# Designing an antibody Fv against a DUF4828 protein

The target is a DUF4828 domain-containing protein from Pediococcus claussenii, possibly just one domain of it. The site combines short strand segments with loops bearing aromatic, proline and charged residues.

Target sequence: MHIISIEGVLHMVWRRISLNKLFSENRTEEAPEPVSPFFYAGTWVYQDNSTNRKHQFEIQPNYDVYLDKQLIKTQVESVTPSRLILIDNFGFKIVIRTNGRSPISIFDEANDETYAIIDSL

Starting Fv: VH: EVQLVESGGGLVQPDGSLRLSCAVSGYSITSYVYWNWIRQAPGKGLEWVASVDSEGDADYNPSVKGRITISRDDSKNTFYLQMNSLRAEDTAVYYCARDAYGQPPGILIVWGQGTLVTVSS VL: DIQLTQSPSSLSASVGDRVTITCRASQSISNVGVNYLNWYQQKPGKAPKLLIYAASYLQSGVPSRFSGSGSGTDFTLTISSLQPEDFATYYCQQYRKNSLTFGQGTKVEIK

Modelled complex:
């Protein structure tokens, strides 16, 4: 499948996985240290090299995400110290990778593009 | 139980060098956290010196950059502060500290008891 | 760098008093509903101890008489009923970016 970058793009596949249920079940056991909702939170700036435009990817503590202040409807698939995996309404992944400390890149499966995070606001 | 123990402090002449060690027990230094040095001059407040992440990337207080190097030895579960060109203002108790796992960097949750560095005039 | 200014620099209070310490940042240390401010207690000759993280979250094992509040540039540590063991110096610390800074400290003395 060849993915083309289109704003306002229609996505054809829906997939949902509830990470919150797994997280809630682990709360009643002797679990390892959980990933805080604050870990990924922030306003992360990346540049789309094909357009030379900068974009703001905002992640809130509830994992609501905004691209350039527009809500992107997603479900959380996975939260670990190394990555956050979100699934959009069309079943495509958005993967935020970290260096174990903070986000460093965003992979957008719908566009088959990985963007380096160059700043935070 | 996680414990951090500083060593290597002592009396040093101006323009001298000293290496501090922070031995970590009960926790792997390769974990996805930040390892920190904080100092406190006699009768004064706390000052952040340097941090190193699980990848070996370091951040430094501008006041010490170029004279101080933070490093780690994963095989000894230990991290270090190499101090060169020491000045009287470097006289302080030096603490090592670990960040909280799964939180944004900078929540200093585990501290050693400190080691005193005195730069004689 | 983000400067933190604590007020007061020192205070004397009696056991049972309500004590309030403020911390003002030179620029906002809040983002996306997260407040990047910690409070530490330090007793003479000892390492600092984390009391509160993210402005208002009480660290495990810290007595419930300690609380924190605030957002943006203005933050407060409150001790609801001062105890003799609360004689210490208190520091705020920001972690908004990679460069950490501390307030100058507030010394709390028991009258």
């Amino acid at each position: 499948m060849h993915i083309i970058s289109i704003e306002g793009v229609l996505h054809m596949v829906w997939r949902r996985i509830s990470l919150n249920k797994l997280f809630s079940e682990n709360r009643t056991e002797e679990a390892p240290e959980p990933v805080s909702p604050f870990f990924y939170a922030g306003t992360w700036v990346y540049q789309d090299n094909s357009t030379n435009r900068k974009h703001q990817f905002e992640i809130q503590p509830n994992y609501d995400v905004y691209l350039d202040k527009q809500l992107i409807k997603t479900q959380v698939e996975s939260v670990t110290p190394s990555r956050l995996i979100l699934i959009d309404n069309f079943g495509f992944k958005i993967v935020i990778r970290t260096n174990g400390r903070s986000p460093i890149s965003i992979f957008d499966e719908a566009n088959d593009e990985t963007y380096a995070i160059i700043d935070s606001l | 139980e996680v414990q951090l123990v500083e060593s290597g402090g002592g009396l040093v002449q101006p323009d001298g060098s000293l290496r501090l060690s922070c031995a970590v027990s009960g926790y792997s230094i390769t974990s996805y956290v930040y390892w920190n040095w904080i100092r406190q001059a006699p009768g004064k407040g706390l000052e952040w010196v340097a941090s190193v992440d699980s990848e070996g990337d370091a951040d430094y207080n501008p006041s010490v950059k170029g004279r101080i190097t933070i490093s780690r030895d994963d095989s000894k579960n230990t991290f270090y502060l190499q101090m060169n060109s020491l000045r009287a203002e470097d006289t302080a108790v030096y603490y090592c500290a670990r960040d909280a796992y799964g939180q944004p960097p900078g929540i200093l949750i585990v501290w050693g008891q400190g080691t005193l560095v005195t730069v004689s005039s | 760098d983000i400067q933190l200014t604590q007020s007061p620099s020192s205070l004397s209070a009696s056991v049972g008093d309500r004590v309030t310490i403020t911390c003002r940042a030179s620029q906002s240390i809040s983002n996306v509903g997260v407040n990047y401010l910690n409070w530490y207690q330090q007793k003479p000759g000892k390492a600092p101890k984390l009391l509160i993280y993210a402005a208002s979250y009480l660290q495990s094992g810290v007595p419930s008489r300690f609380s924190g509040s605030g957002s943006g540039t203005d933050f407060t540590l409150t001790i609801s009923s001062l105890q003799p063991e609360d004689f210490a110096t208190y520091y705020c610390q920001q972690y908004r970016k990679n460069s950490l800074t501390f307030g100058q400290g507030t010394k709390v003395e028991i009258k």

Numbering runs sequentially along each chain. All structures and outcomes here are model predictions, not measurements. Each variant is compared with the parent sequence, the best design so far.

## Heavy-chain Y32N + P104V, light-chain V32Y

Are these swaps a gain, a loss or a wash? A large predicted loss. In the parent, heavy-chain Y32 lies against target P81 and G100, heavy-chain P104 against F38 and F39, and light-chain V32 against A41, G42 and E58. The variant has no reliable pose, and no single swap can be blamed.

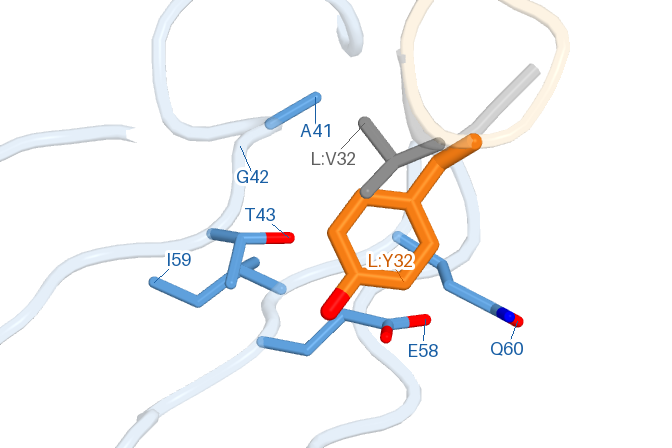
Light-chain V32Y overlaid on the parent's pose near target A41, G42 and E58, with old side chain gray, new orange and target blue. In every panel, a dashed line is a polar contact in that particular model; only those that persist from model to model count as bonds in the text.

## Heavy-chain G102E

Does G102E weaken or strengthen association? It sharply weakens the predicted association. The glycine makes a backbone hydrogen bond with target S36, while the variant cannot be placed confidently. In this parent, the loop may lack room for a side chain.

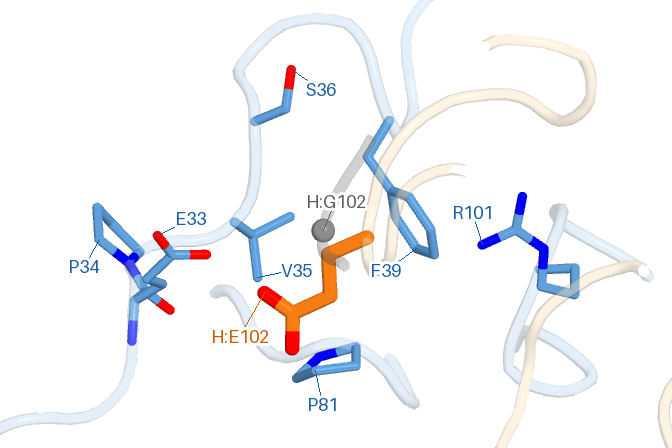
Heavy-chain G102E near target E33, V35 and S36.

## Heavy-chain Y101L + light-chain R96N

If I introduce this pair, does binding go down? Yes, predicted binding drops steeply. Heavy-chain Y101 rests on target E33 and P81, and light-chain R96 hydrogen-bonds to the target's L121 backbone. Shorter side chains may fail to reach, but no dependable pose emerges.

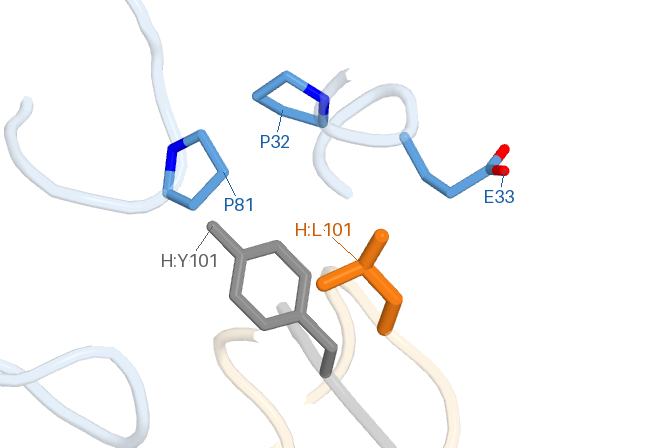
Heavy-chain Y101L near target P32, E33 and P81.

## Light-chain Y36W + A54L

Do these swaps improve or worsen binding? They improve predicted binding. Light-chain Y36 only grazes target A41, whereas tryptophan packs against it, and leucine keeps alanine's contact with target F38. Larger hydrophobic side chains plausibly cover this patch better, though neither is tested alone. The pose shifts, and light-chain N31 trades its hydrogen bond to target L121 for bonds to T43. Both swaps carry forward.

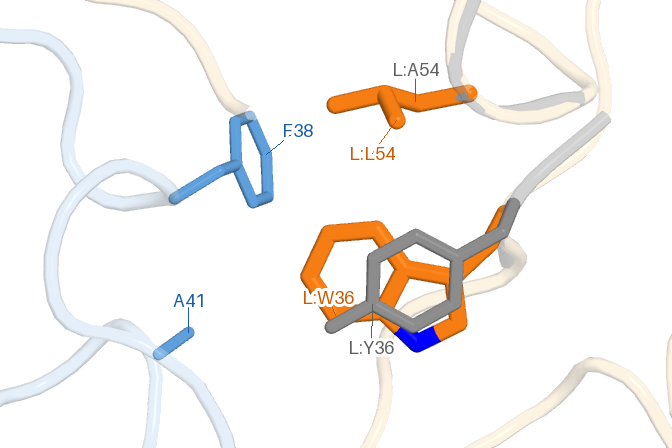
Light-chain A54L and Y36W beside target F38 and A41, with the parent overlaid on the new pose.

## Heavy-chain G102E + light-chain N31D

Is this pair a gain, a loss or a wash? A large predicted loss. In the parent, heavy-chain G102 hydrogen-bonds to target S36 and light-chain N31 to target T43. The variant finds no convincing pose, echoing the result for G102E alone.

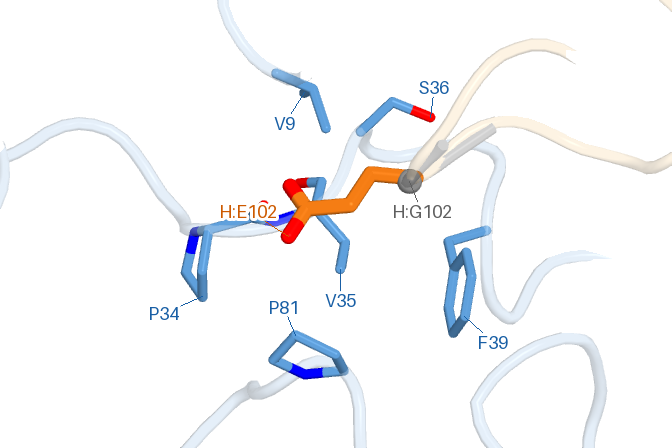
Heavy-chain G102E overlaid on the parent's pose near target V35, S36 and F39.

## Heavy-chain D99E

Does D99E weaken or strengthen association? It strengthens the modelled association. Aspartate has no stable target contact, but glutamate packs against target R101 and forms a salt bridge with it. The extra methylene probably brings the charge within reach. The pose shifts, and heavy-chain G102 loses part of its bonding to target S36. The swap is kept.

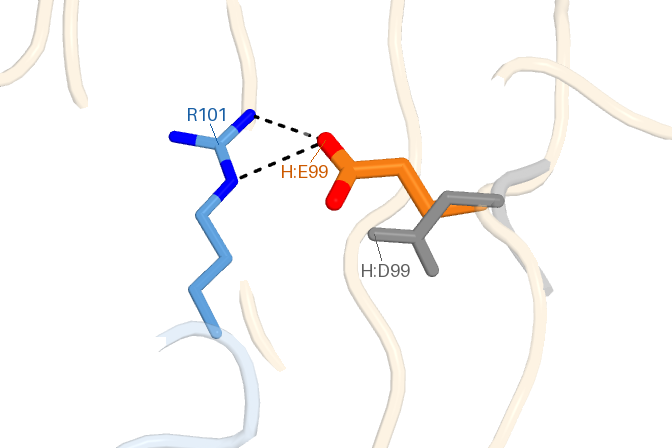
Heavy-chain D99E beside target R101, with the parent overlaid on the new pose.

## Heavy-chain G102E + light-chain N31D

If I add this pair to the present parent, does binding go down? No, predicted binding goes up. Heavy-chain E102 packs against target E33, while neighbouring Y101 takes over the backbone bond to target S36 and gains V35 and F39. Light-chain D31 preserves the hydrogen bonds to target T43.

Only heavy-chain D99E separates this variant from the earlier one with the same pair, so that swap presumably lets the loop accommodate the rearrangement. Both swaps join the parent sequence.

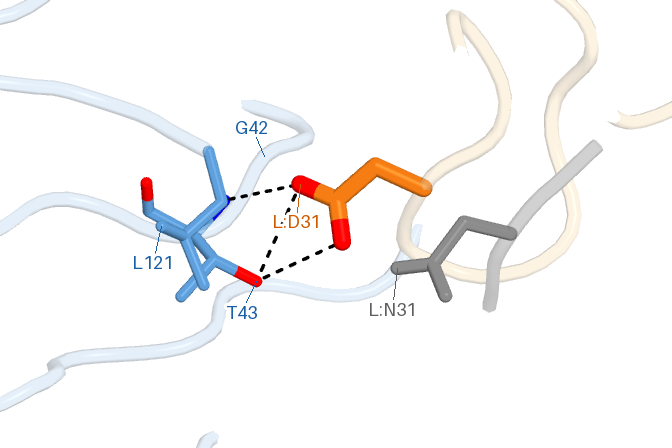
Light-chain N31D near target G42, T43 and L121.

## Heavy-chain Y32L

Does Y32L improve or worsen binding? It greatly worsens predicted binding. Like tyrosine, leucine touches target P81, S82 and G100, so local contacts do not explain the drop. The cost may lie in the shifted pose: heavy-chain E99 stops packing on target R101, and heavy-chain Y101 loses target V35 and S36.

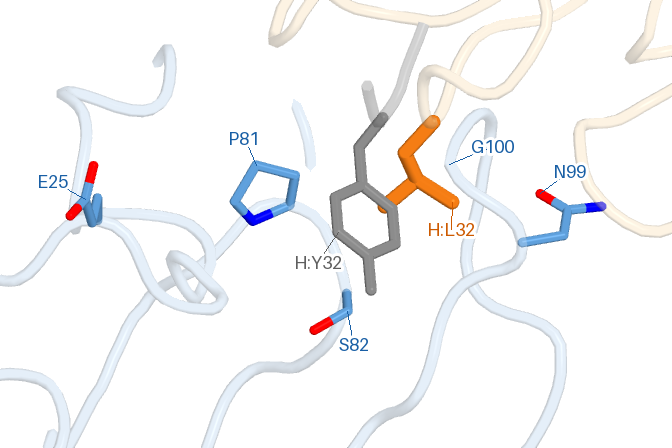
Heavy-chain Y32L near target P81, S82 and G100.

## Heavy-chain Y32L + light-chain W36R

Is this combination a gain, a loss or a wash? A predicted loss. Arginine replaces tryptophan's packing on target F38 and A41 with a hydrogen bond to the A41 backbone. Leucine adds target N99 to its contacts, but the pose moves and heavy-chain Y101 again loses target V35 and S36. The drop is milder than with Y32L alone, so arginine is not clearly harmful.

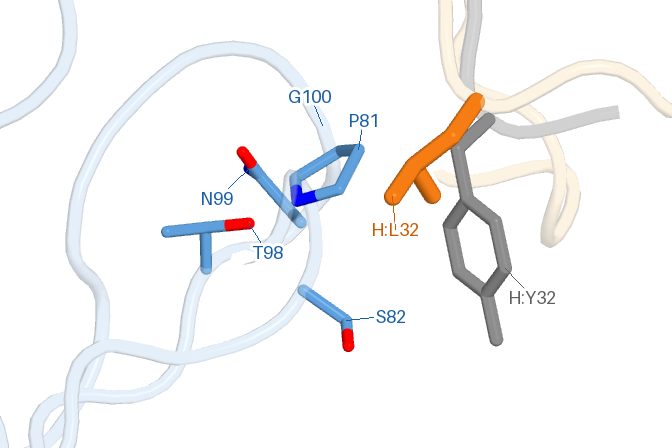
Heavy-chain Y32L near target P81, S82, N99 and G100, with the parent overlaid on the new pose.

## Heavy-chain Y32L + light-chain L100I

Does this pair weaken or strengthen association? It greatly weakens the computed association. Light-chain position 100 only brushes target R101 with either side chain. Heavy-chain L32 keeps tyrosine's partners and adds target N99, yet the pose shifts and heavy-chain Y101 loses target V35 and S36. That recurring pattern points to Y32L.

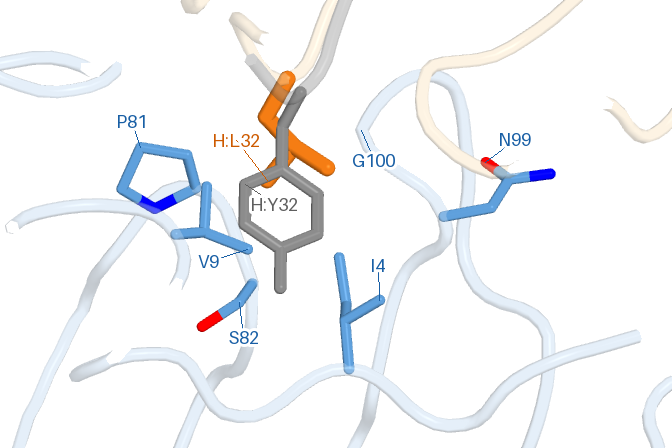
Heavy-chain Y32L near target P81, N99 and G100, with the parent overlaid on the new pose.

## Heavy-chain Y32I + D53F

If I introduce these swaps, does binding go down? Yes, predicted binding falls a long way. Isoleucine keeps target G100 but loses P81 and S82, while phenylalanine extends aspartate's contact with target N99 to G100. Heavy-chain Y101 lets go of target E33 and V35. A bulky ring may suit the polar N99 loop poorly, but neither swap is isolated.

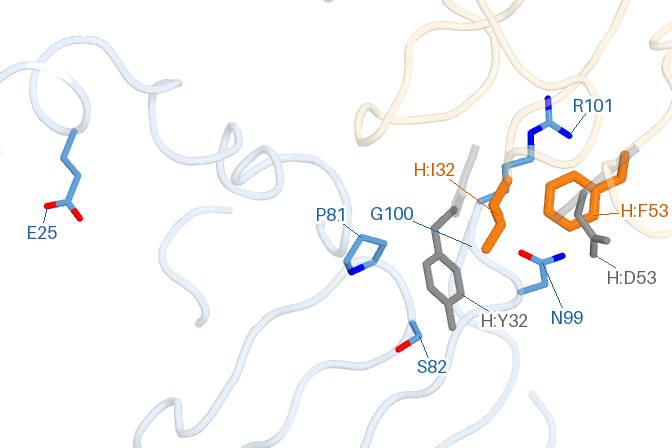
Heavy-chain Y32I and D53F near target P81, N99 and G100.

## Light-chain L54R

Does L54R improve or worsen binding? It makes predicted binding much worse, leaving no trustworthy pose. Leucine sits against target F38, and a long, charged side chain is probably a poor fit for that hydrophobic contact.

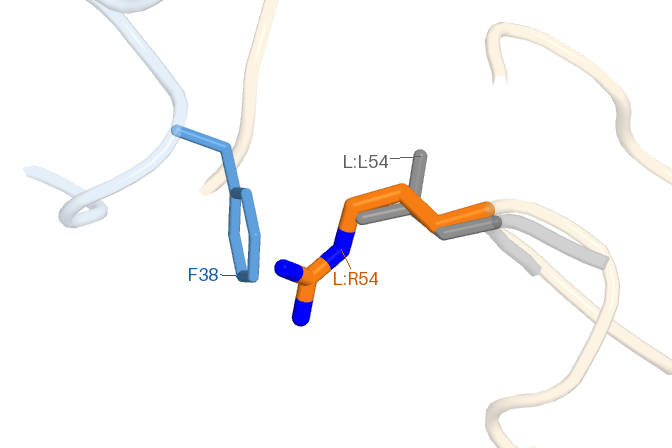
Light-chain L54R overlaid on the parent's pose beside target F38.

## Heavy-chain P104E

Is P104E a gain, a loss or a wash? A large predicted loss, with no settled pose. Proline packs against target F38 and restrains the binder's loop. Glutamate likely gives up that rigidity while putting charge beside a nonpolar ring.

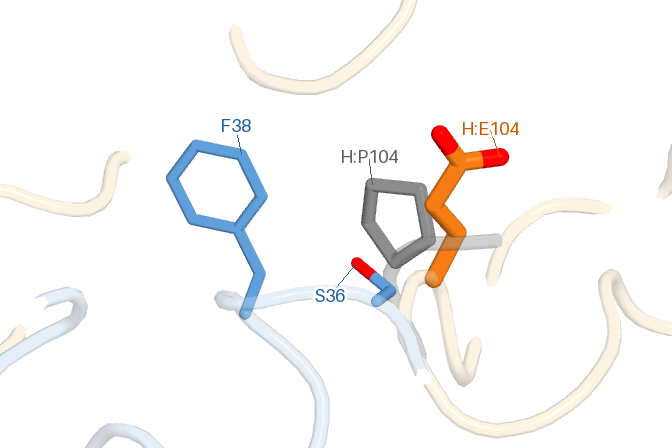
Heavy-chain P104E overlaid on the parent's pose near target S36 and F38.

## Heavy-chain Y32R, light-chain D31V + Y57F

Do these swaps weaken or strengthen association? They severely weaken the predicted association. In the parent, heavy-chain Y32 covers target P81, S82 and G100, light-chain D31 bonds to T43, and light-chain Y57 skims F38. Valine's side chain cannot hydrogen-bond, but with several swaps and no reliable pose, the cause stays open.

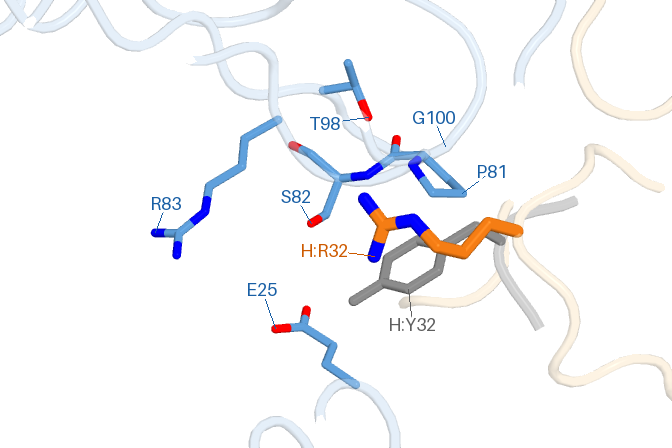
Heavy-chain Y32R overlaid on the parent's pose near target P81, S82, R83 and G100.

## Heavy-chain Y32I + D53N + I107T

If I introduce this trio, does binding go down? No, predicted binding rises. Isoleucine keeps only target P81. Asparagine, whose amide can donate a hydrogen bond, bonds to the target's N99 backbone where aspartate merely packed against that residue. Heavy-chain Y34 gains target N99 and G100, while position 107 has no lasting contact before or after.

Y32I also appears in the weaker D53F variant, so position 53 plausibly makes the difference, though I107T could contribute. All three swaps are kept.

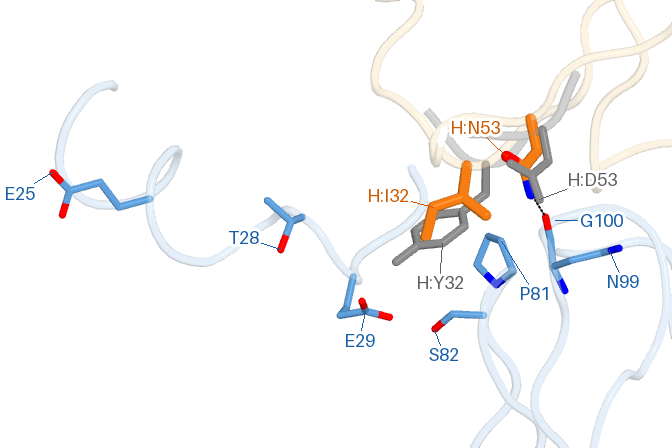
Heavy-chain Y32I and D53N near target P81, N99 and G100.

## What this target wants from a binder

That last variant is the best overall, with a confidently modelled interface and far better predicted binding than the starting Fv.

Final Fv: VH: EVQLVESGGGLVQPDGSLRLSCAVSGYSITSIVYWNWIRQAPGKGLEWVASVNSEGDADYNPSVKGRITISRDDSKNTFYLQMNSLRAEDTAVYYCAREAYEQPPGTLIVWGQGTLVTVSS VL: DIQLTQSPSSLSASVGDRVTITCRASQSISDVGVNWLNWYQQKPGKAPKLLIYLASYLQSGVPSRFSGSGSGTDFTLTISSLQPEDFATYYCQQYRKNSLTFGQGTKVEIK

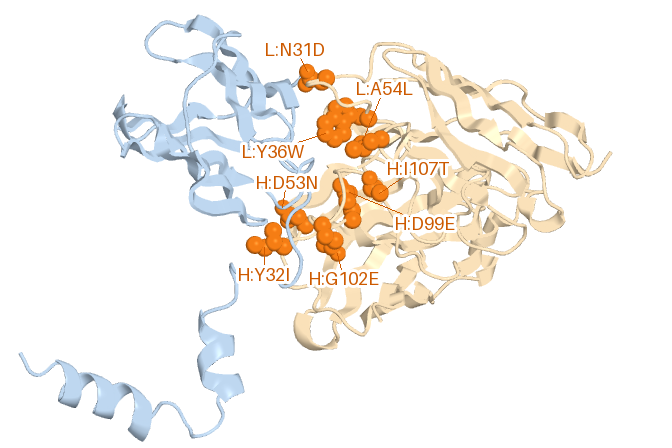
The final complex, with target pale blue, binder pale orange and changed side chains as orange spheres.

Around target R101, the predictions favor acids that reach it, heavy-chain E99 and D59, supported by heavy-chain Y34, N36 and S51. At target F38 and A41, they favor nonpolar packing from heavy-chain P104 and light-chain V32, V34, W36 and L54.

They also favor heavy-chain Y101 lying across target V35, F39 and P81 with a backbone bond to S36. Hydrogen-bonding side chains suit heavy-chain 53, facing target N99, and light-chain 31, facing T43.

The predictions disfavor charge at light-chain 54 or heavy-chain 104, leucine at heavy-chain 32 and, less certainly, a bulky ring at heavy-chain 53. Heavy-chain G102E is favored only alongside D99E and light-chain N31D, so a swap must be judged in the sequence that carries it.